Improving a minibinder against a MoaD/ThiS family protein

A leucine sits amid a greasy patch on the target, a MoaD/ThiS family protein from a Rhodanobacteraceae bacterium. A 75-residue minibinder covers this patch with its first and fourth helices. All structures and binding effects described here are computed, and none is measured.

Target: MATLTLPQGMRAVTGGASIRLPAGKPLADALRSLGETHPVLDPLLMPGGGLAAGLYLFINRVPMAWSVAASRPLAETDDVVVVQPLSGG

Starting binder: SEEELEDLLRLIIQIDPRFRKVYEDAKKKGMGPREILEAFAKKAEDILRNDPSITEDQRKFFKAVLYIYKLLKNQ

Predicted complex (target, then binder):
Amino acid sequence: MATLTLPQGMRAVTGGASIRLPAGKPLADALRSLGETHPVLDPLLMPGGGLAAGLYLFINRVPMAWSVAASRPLAETDDVVVVQPLSGG
Amino acid sequence: SEEELEDLLRLIIQIDPRFRKVYEDAKKKGMGPREILEAFAKKAEDILRNDPSITEDQRKFFKAVLYIYKLLKNQ
């Protein structure tokens, strides 16, 4: 299974840093499916159907734009990290 | 933790800027992050009841803010 590491603000809600993601589907669909087990994560991660403004995405330690990542099929070994960086100033 | 909650409040503001003024006003009154989250929940409830122009996605978001407050208020 793939692993999602959550941004720090969302950990206040989940009580933990990591969630398992279903493999074999595009990243956007996998993130959407979290709403079945963690209903509040969908509007925090994807409030308009895409990654929330101010969040950044890394897949396997490589930064990736949402426009490319959203349709990328997840492999069972994928390590997905979403970060909420400090203000860029 | 309090840092995690502050980051959550900041994320909520980034998603819908109507919460920025609520945050700033509450900080001026010396409110901590839990009290600010309560103020956010009250604002979300008001919007849900009184603003017919919000989208389906916005409605889901405001409901999530209410749910988060209810989830966390008993810490």
């Amino acid at each position: 299974m793939a692993t999602l590491t959550l941004p720090q603000g969302m950990r206040a809600v989940t009580g933990g840093a990591s969630i398992r993601l279903p493999a074999g589907k595009p990243l956007a669909d996998a993130l959407r499916s979290l709403g079945e087990t963690h209903p509040v994560l969908d509007p925090l991660l994807m409030p308009g159907g895409g990654l929330a403004a101010g969040l950044y995405l890394f897949i396997n330690r490589v930064p990736m734009a949402w426009s490319v990542a959203a349709s990328r099929p997840l492999a069972e070994t994928d390590d997905v990290v979403v970060v909420q960086p400090l203000s860029g100033g | 933790s309090e840092e995690e909650l502050e980051d959550l409040l900041r994320l909520i503001i980034q998603i819908d800027p109507r919460f920025r003024k609520v945050y700033e006003d509450a900080k001026k009154k010396g409110m901590g992050p839990r009290e600010i989250l309560e103020a956010f929940a009250k604002k979300a409830e008001d919007i849900l009841r009184n603003d017919p122009s919000i989208t389906e996605d916005q409605r889901k978001f405001f409901k999530a803010v209410l749910y988060i407050y209810k989830l966390l208020k008993n810490q």

That leucine is the target's Leu44, contacted by binder Leu8, Leu11, Ile15 and Ile68. Every change is made in the binder, and each design is compared with the working design, the best so far.

1. Leu5Tyr + Ile15Val is predicted to bind more weakly. On helix 1, Tyr5 rests against target Ala12, which leucine only grazed, while binder Glu4 loses that contact. The shorter Val15 keeps target Pro47 but no longer reaches Leu44, a plausible cost. The starting binder remains the working design.

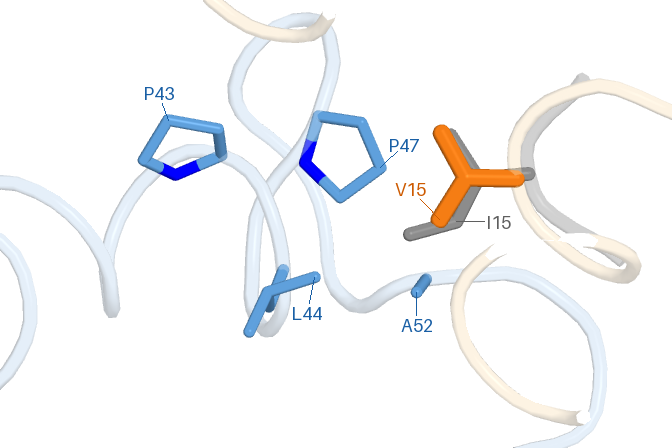
Ile15Val near target Leu44 and Pro47, with the old side chain gray, the new one orange and target residues blue. Only one of the repeated predictions is pictured each time, with dashes for its possible hydrogen bonds; the text follows the consensus of the predictions, so the two can differ.

2. Asp7Asn + Asp57Phe + Ile68Glu is predicted to bind far more weakly, with no reliable placement on the target. Binder Ile68, on helix 4, lay against target Val13, Val40 and Leu44. Burying a charge there is probably costly, though altering Asp7, which hydrogen-bonded to target Gln8, or the peripheral Asp57 may contribute.

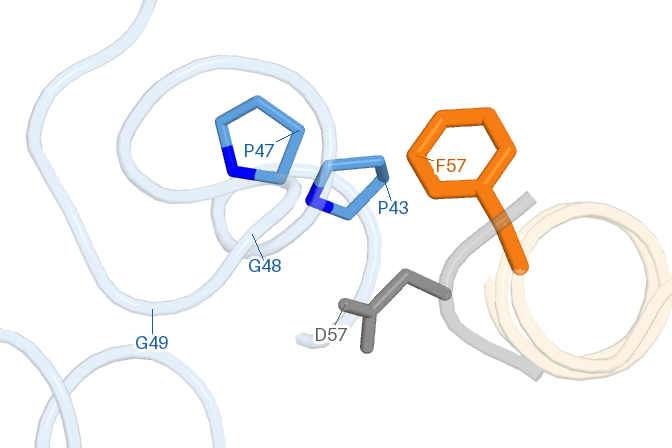
Asp57Phe beside target Pro47, Gly48 and Gly49.

3. With Glu4Leu + Ile15Val, predicted binding is weaker. Leu4 keeps target Gln8 but gives up Arg11 and Ala12, and Val15 again misses Leu44. Binder Asp7 also loses its hydrogen bond to Gln8. New contacts from binder Leu8, Arg10 and Phe61 apparently do not compensate.

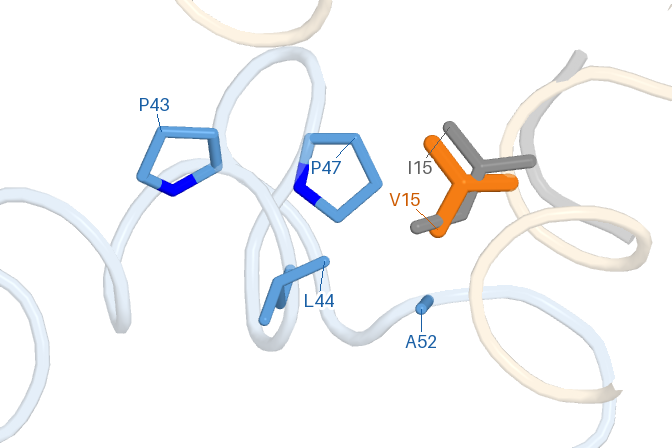
Ile15Val with target Pro43, Leu44, Pro47 and Ala52.

4. Asp7Glu + Leu8Gln + Tyr67Lys is expected to bind much more weakly, and its position becomes uncertain. Binder Leu8 covered target Gly9 and Leu44, and Tyr67 covered Val40. Polar replacements likely suit these surfaces poorly, while the longer Glu7 may misplace a hydrogen bond.

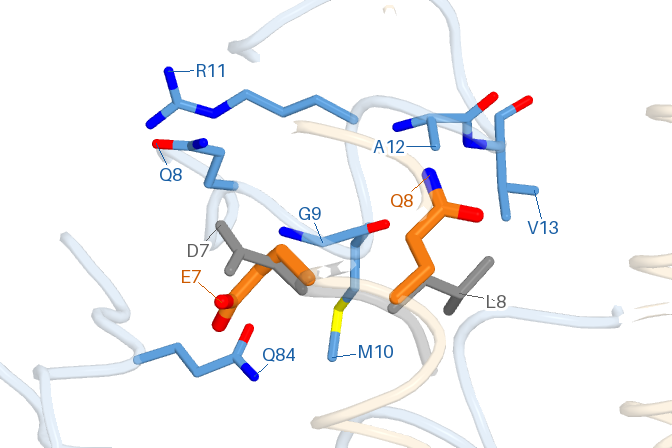
Leu8Gln and Asp7Glu, overlaid on the earlier pose, near target Gln8, Gly9 and Gln84.

5. Tyr67Met + Leu71Met is predicted to bind more tightly. On helix 4, Met67 preserves the contact with target Val40, and Met71 settles against Val13, which leucine scarcely reached. Flexible, nonpolar methionines may adapt well to these small side chains. The pair enters the working design.

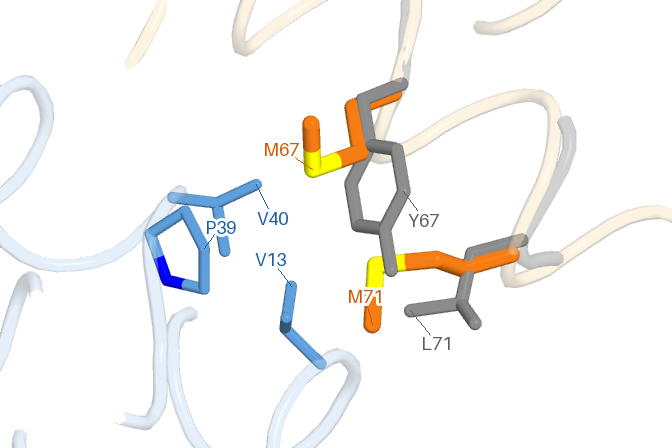
Tyr67Met and Leu71Met facing target Val13, Pro39 and Val40.

6. For Arg10Trp + Ile68Phe, the prediction is far weaker binding, without a dependable arrangement. Binder Arg10 had leaned on target Leu86. Phe68 remains hydrophobic, but its rigid ring may not fit where isoleucine nestled among target Val13, Val40 and Leu44. Either aromatic could be responsible.

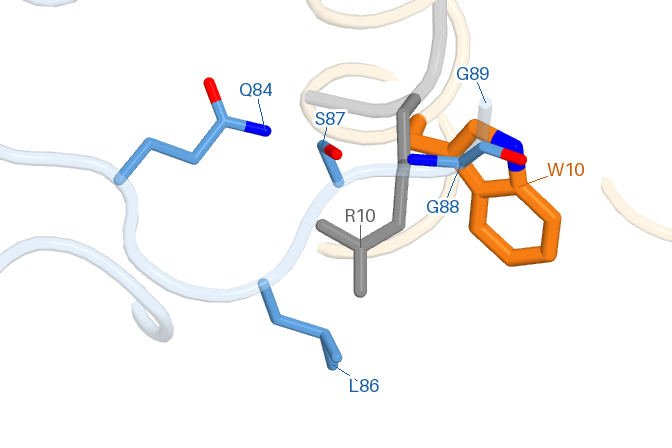
Arg10Trp near target Gln84, Leu86 and Ser87.

7. Arg10Gln + Leu11Ile + Gln14Asn is predicted to bind more tightly. Ile11 keeps target Met10 and trades Leu44 and Leu55 for Gly9 and Gln84, while binder Ile15 gains Ala52. Gln10 leaves target Leu86, and Asn14 still just brushes Ala53 and Gly54. Repacking along helix 1 may explain the gain, and all three changes are kept.

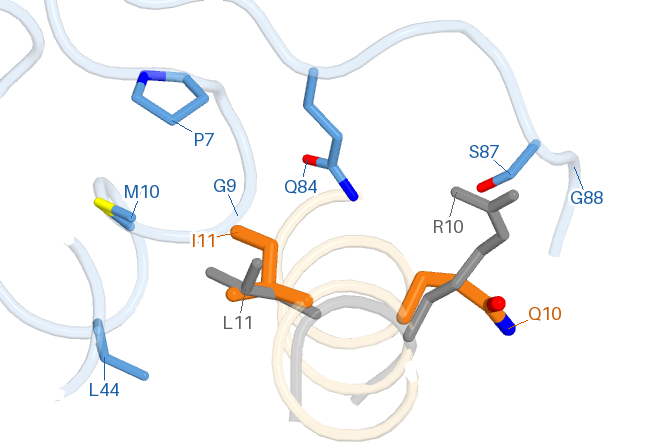
Leu11Ile and Arg10Gln with target Gly9, Met10, Leu44 and Gln84.

8. Ile15Leu + Lys60Tyr + Met71Gly is predicted to bind far more weakly and finds no convincing fit. Binder Ile15 spanned target Leu44, Pro47 and Ala52, which a differently branched side chain may not manage. Gly71 could also loosen helix 4, and Tyr60 adds bulk near target Pro43.

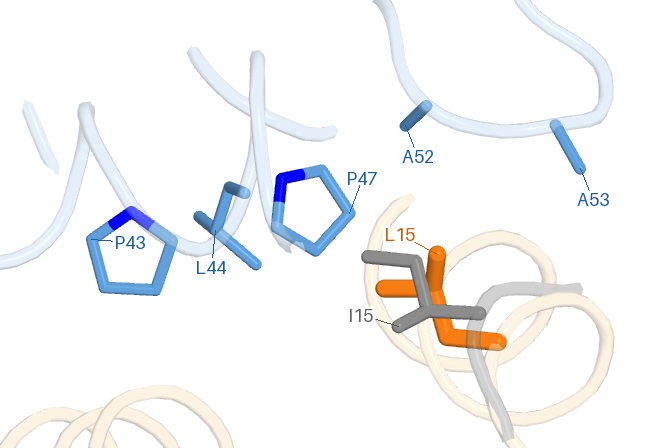
Ile15Leu, overlaid on the earlier pose, beside target Leu44, Pro47 and Ala52.

9. Glu3Gln + Asp57Gln + Ile68Trp gives much weaker predicted binding and no trustworthy complex. Binder Glu3 and Asp57 lay at the margins, by target Gln8 and Gly48. The likelier cause is tryptophan crowding the central space that Ile68 filled.

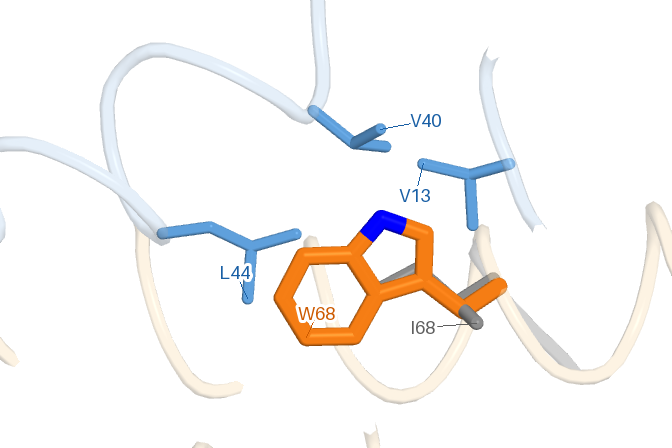
Ile68Trp, overlaid on the earlier pose, among target Val13, Val40 and Leu44.

10. Asp7Val + Ile11Ala + Phe61Tyr is expected to bind far more weakly, leaving the binding mode unresolved. Val7 cannot form a side-chain hydrogen bond to target Gln8, Ala11 offers little cover for Gly9 and Met10, and Tyr61 adds a hydroxyl near Pro43. Their effects cannot be separated.

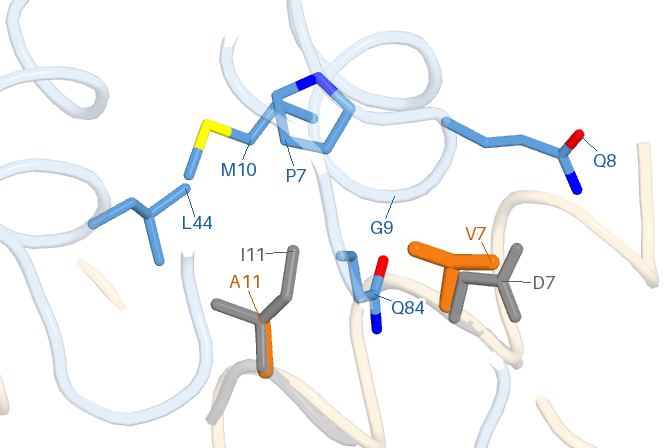
Ile11Ala and Asp7Val, overlaid on the earlier pose, near target Gln8, Met10 and Gln84.

11. Predicted binding is far weaker for Glu6Ser + Ala64Asp + Leu72Ile, which has no clear docking position. Binder Glu6 and Leu72 made only glancing contact, whereas Ala64, on helix 4, sat against target Val40 and Pro43. Aspartate probably brings an unpartnered charge into that nonpolar spot.

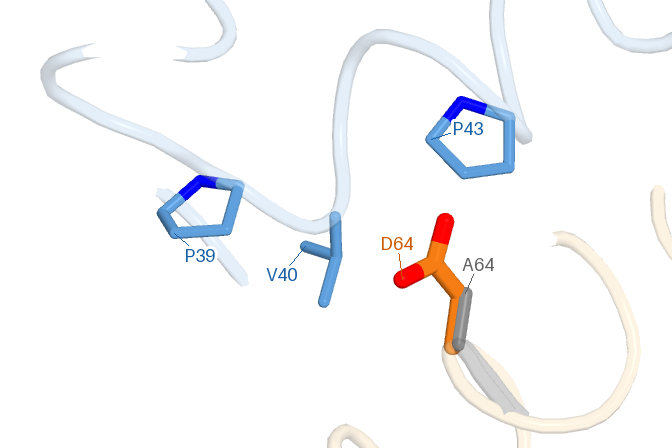
Ala64Asp, overlaid on the earlier pose, facing target Val40 and Pro43.

12. Glu3Val + Leu72Val is predicted to bind more tightly. Val3 skims target Gln8, as glutamate did, and Val72 loses leucine's faint contact with Ala12 and Val13. The contacts do not explain the improvement. Both changes join the working design.

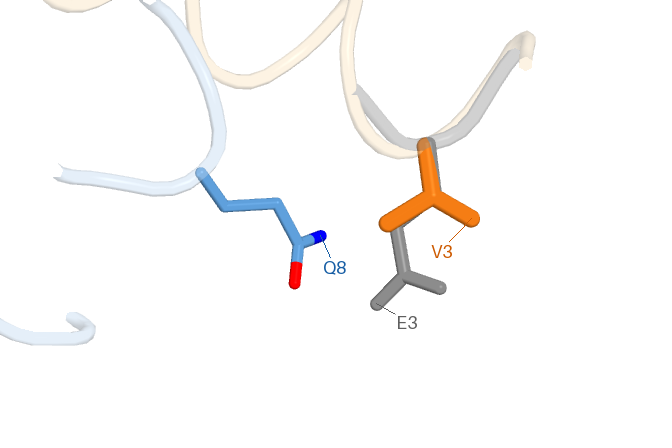
Glu3Val next to target Gln8.

13. With Leu5Val + Lys60Arg + Met71Ile, predicted binding is tighter. Ile71 lies against both target Val13 and Val40, where methionine firmly engaged only Val13, and this wider cover may drive the gain. Val5 and Arg60 remain marginal, and binder Asp57 slips off target Gly48. All three changes carry forward.

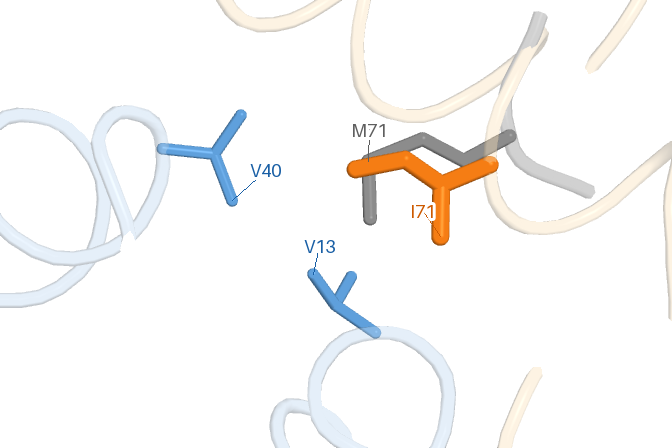
Met71Ile with target Val13 and Val40.

14. Val3Ala + Leu8Ile + Asn14His is predicted to bind much more weakly, with no credible placement. Binder Val3 and Asn14 hardly met the target, so suspicion falls on position 8. Isoleucine branches closer to the backbone than leucine and may fit poorly against target Gly9 and Leu44.

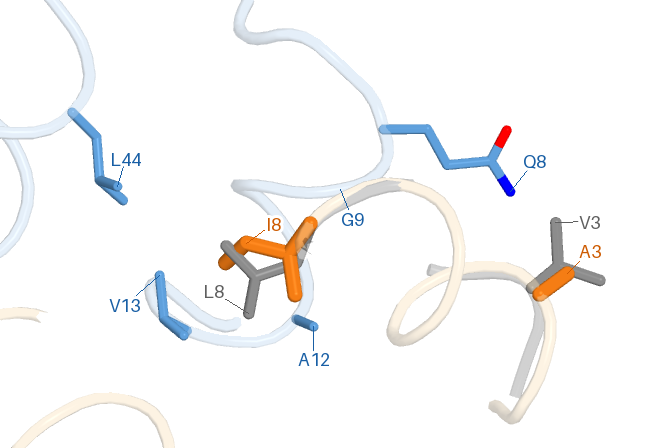
Leu8Ile and Val3Ala near target Gln8, Gly9 and Leu44.

15. Asp7Ala + Gln10Asn + Gln75Phe is expected to bind more weakly. Ala7 retains the backbone hydrogen bond with target Gln84 but loses the bond to Gln8, and Asn10 stays peripheral. At the binder's tail, Phe75 exchanges a hydrogen bond to the target's Ala12 backbone for nonpolar contact with Ala12 and Val13. The added packing seems not to repay the lost bonds.

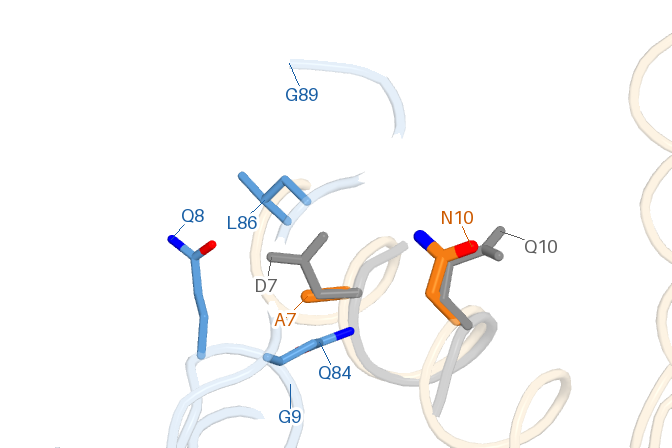
Asp7Ala and Gln10Asn near target Gln8, Gln84 and Leu86.

16. For Leu8Asn + Ala64Phe, modelled binding is far weaker, and the binder moves to a different pose. Asn8 leaves target Gly9 and Leu44, while Phe64 abandons Val40 and Pro43 for Tyr56, Phe58, Pro63 and Val83. The original interface presumably cannot accommodate the polar group, the large ring, or both.

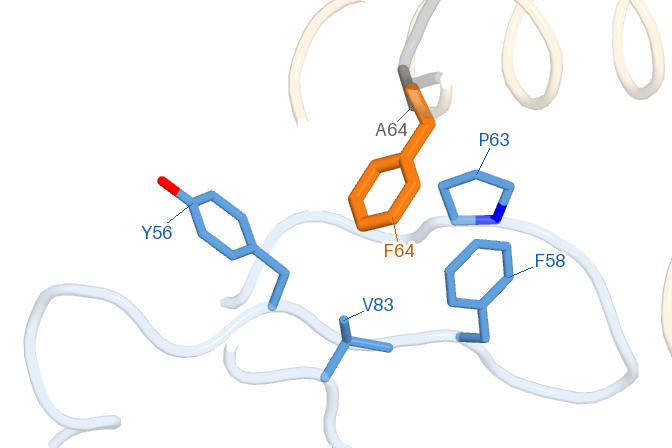
Ala64Phe, with the old binder overlaid on the new pose, near target Tyr56, Phe58, Pro63 and Val83.

17. Ile15Lys + Ala64Gly is predicted to bind far more weakly, and its orientation is uncertain. Lysine brings a charge to the nonpolar surface of target Leu44, Pro47 and Ala52. Glycine removes the methyl group that met Val40 and Pro43, and may destabilize helix 4.

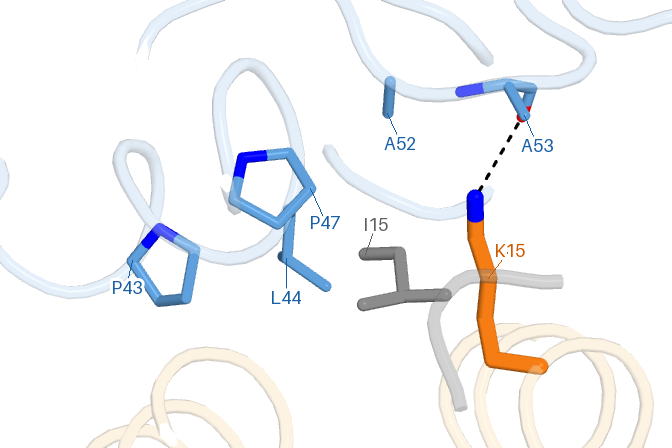
Ile15Lys beside target Leu44, Pro47 and Ala52.

Design 13 is the best overall, with a confidently modelled interface and far tighter predicted binding than the starting binder. It carries Glu3Val + Leu5Val + Arg10Gln + Leu11Ile + Gln14Asn + Lys60Arg + Tyr67Met + Leu71Ile + Leu72Val.

Final binder: SEVEVEDLLQIIINIDPRFRKVYEDAKKKGMGPREILEAFAKKAEDILRNDPSITEDQRRFFKAVLMIYKIVKNQ

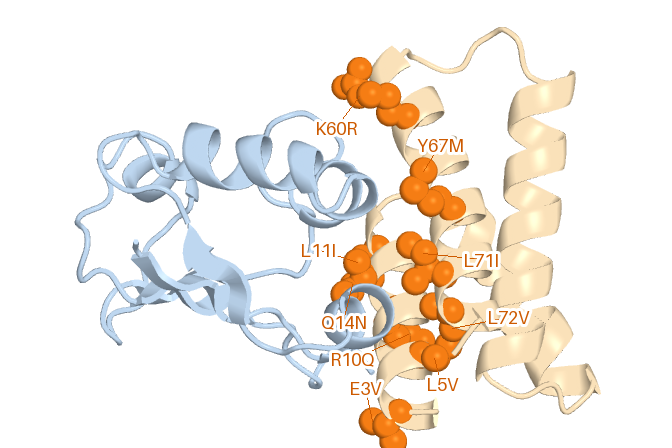
The final complex, with the target pale blue, the binder pale orange and side chains that differ from the start as orange spheres.

The predictions favor a closely fitted aliphatic core on this target. Binder Leu8, Ile15 and Ile68 surround target Leu44, and Ile11 covers Gly9 and Met10. On helix 4, they favor a small alanine at 64 against target Val40 and Pro43, with Phe61 alongside and medium-sized nonpolar residues at 67 and 71 over Pro39, Val40 and Val13. At the rim, the preferred design keeps binder Glu4 against target Gln8, Arg11 and Ala12, along with hydrogen bonds from Asp7 and Gln75.

They disfavor polar or charged side chains at binder positions 8, 15, 64 and 68, aromatic rings at 64 and 68, and even modest reshaping of Leu8 or Ile15. Because every change came with others, these preferences for individual positions remain inferences.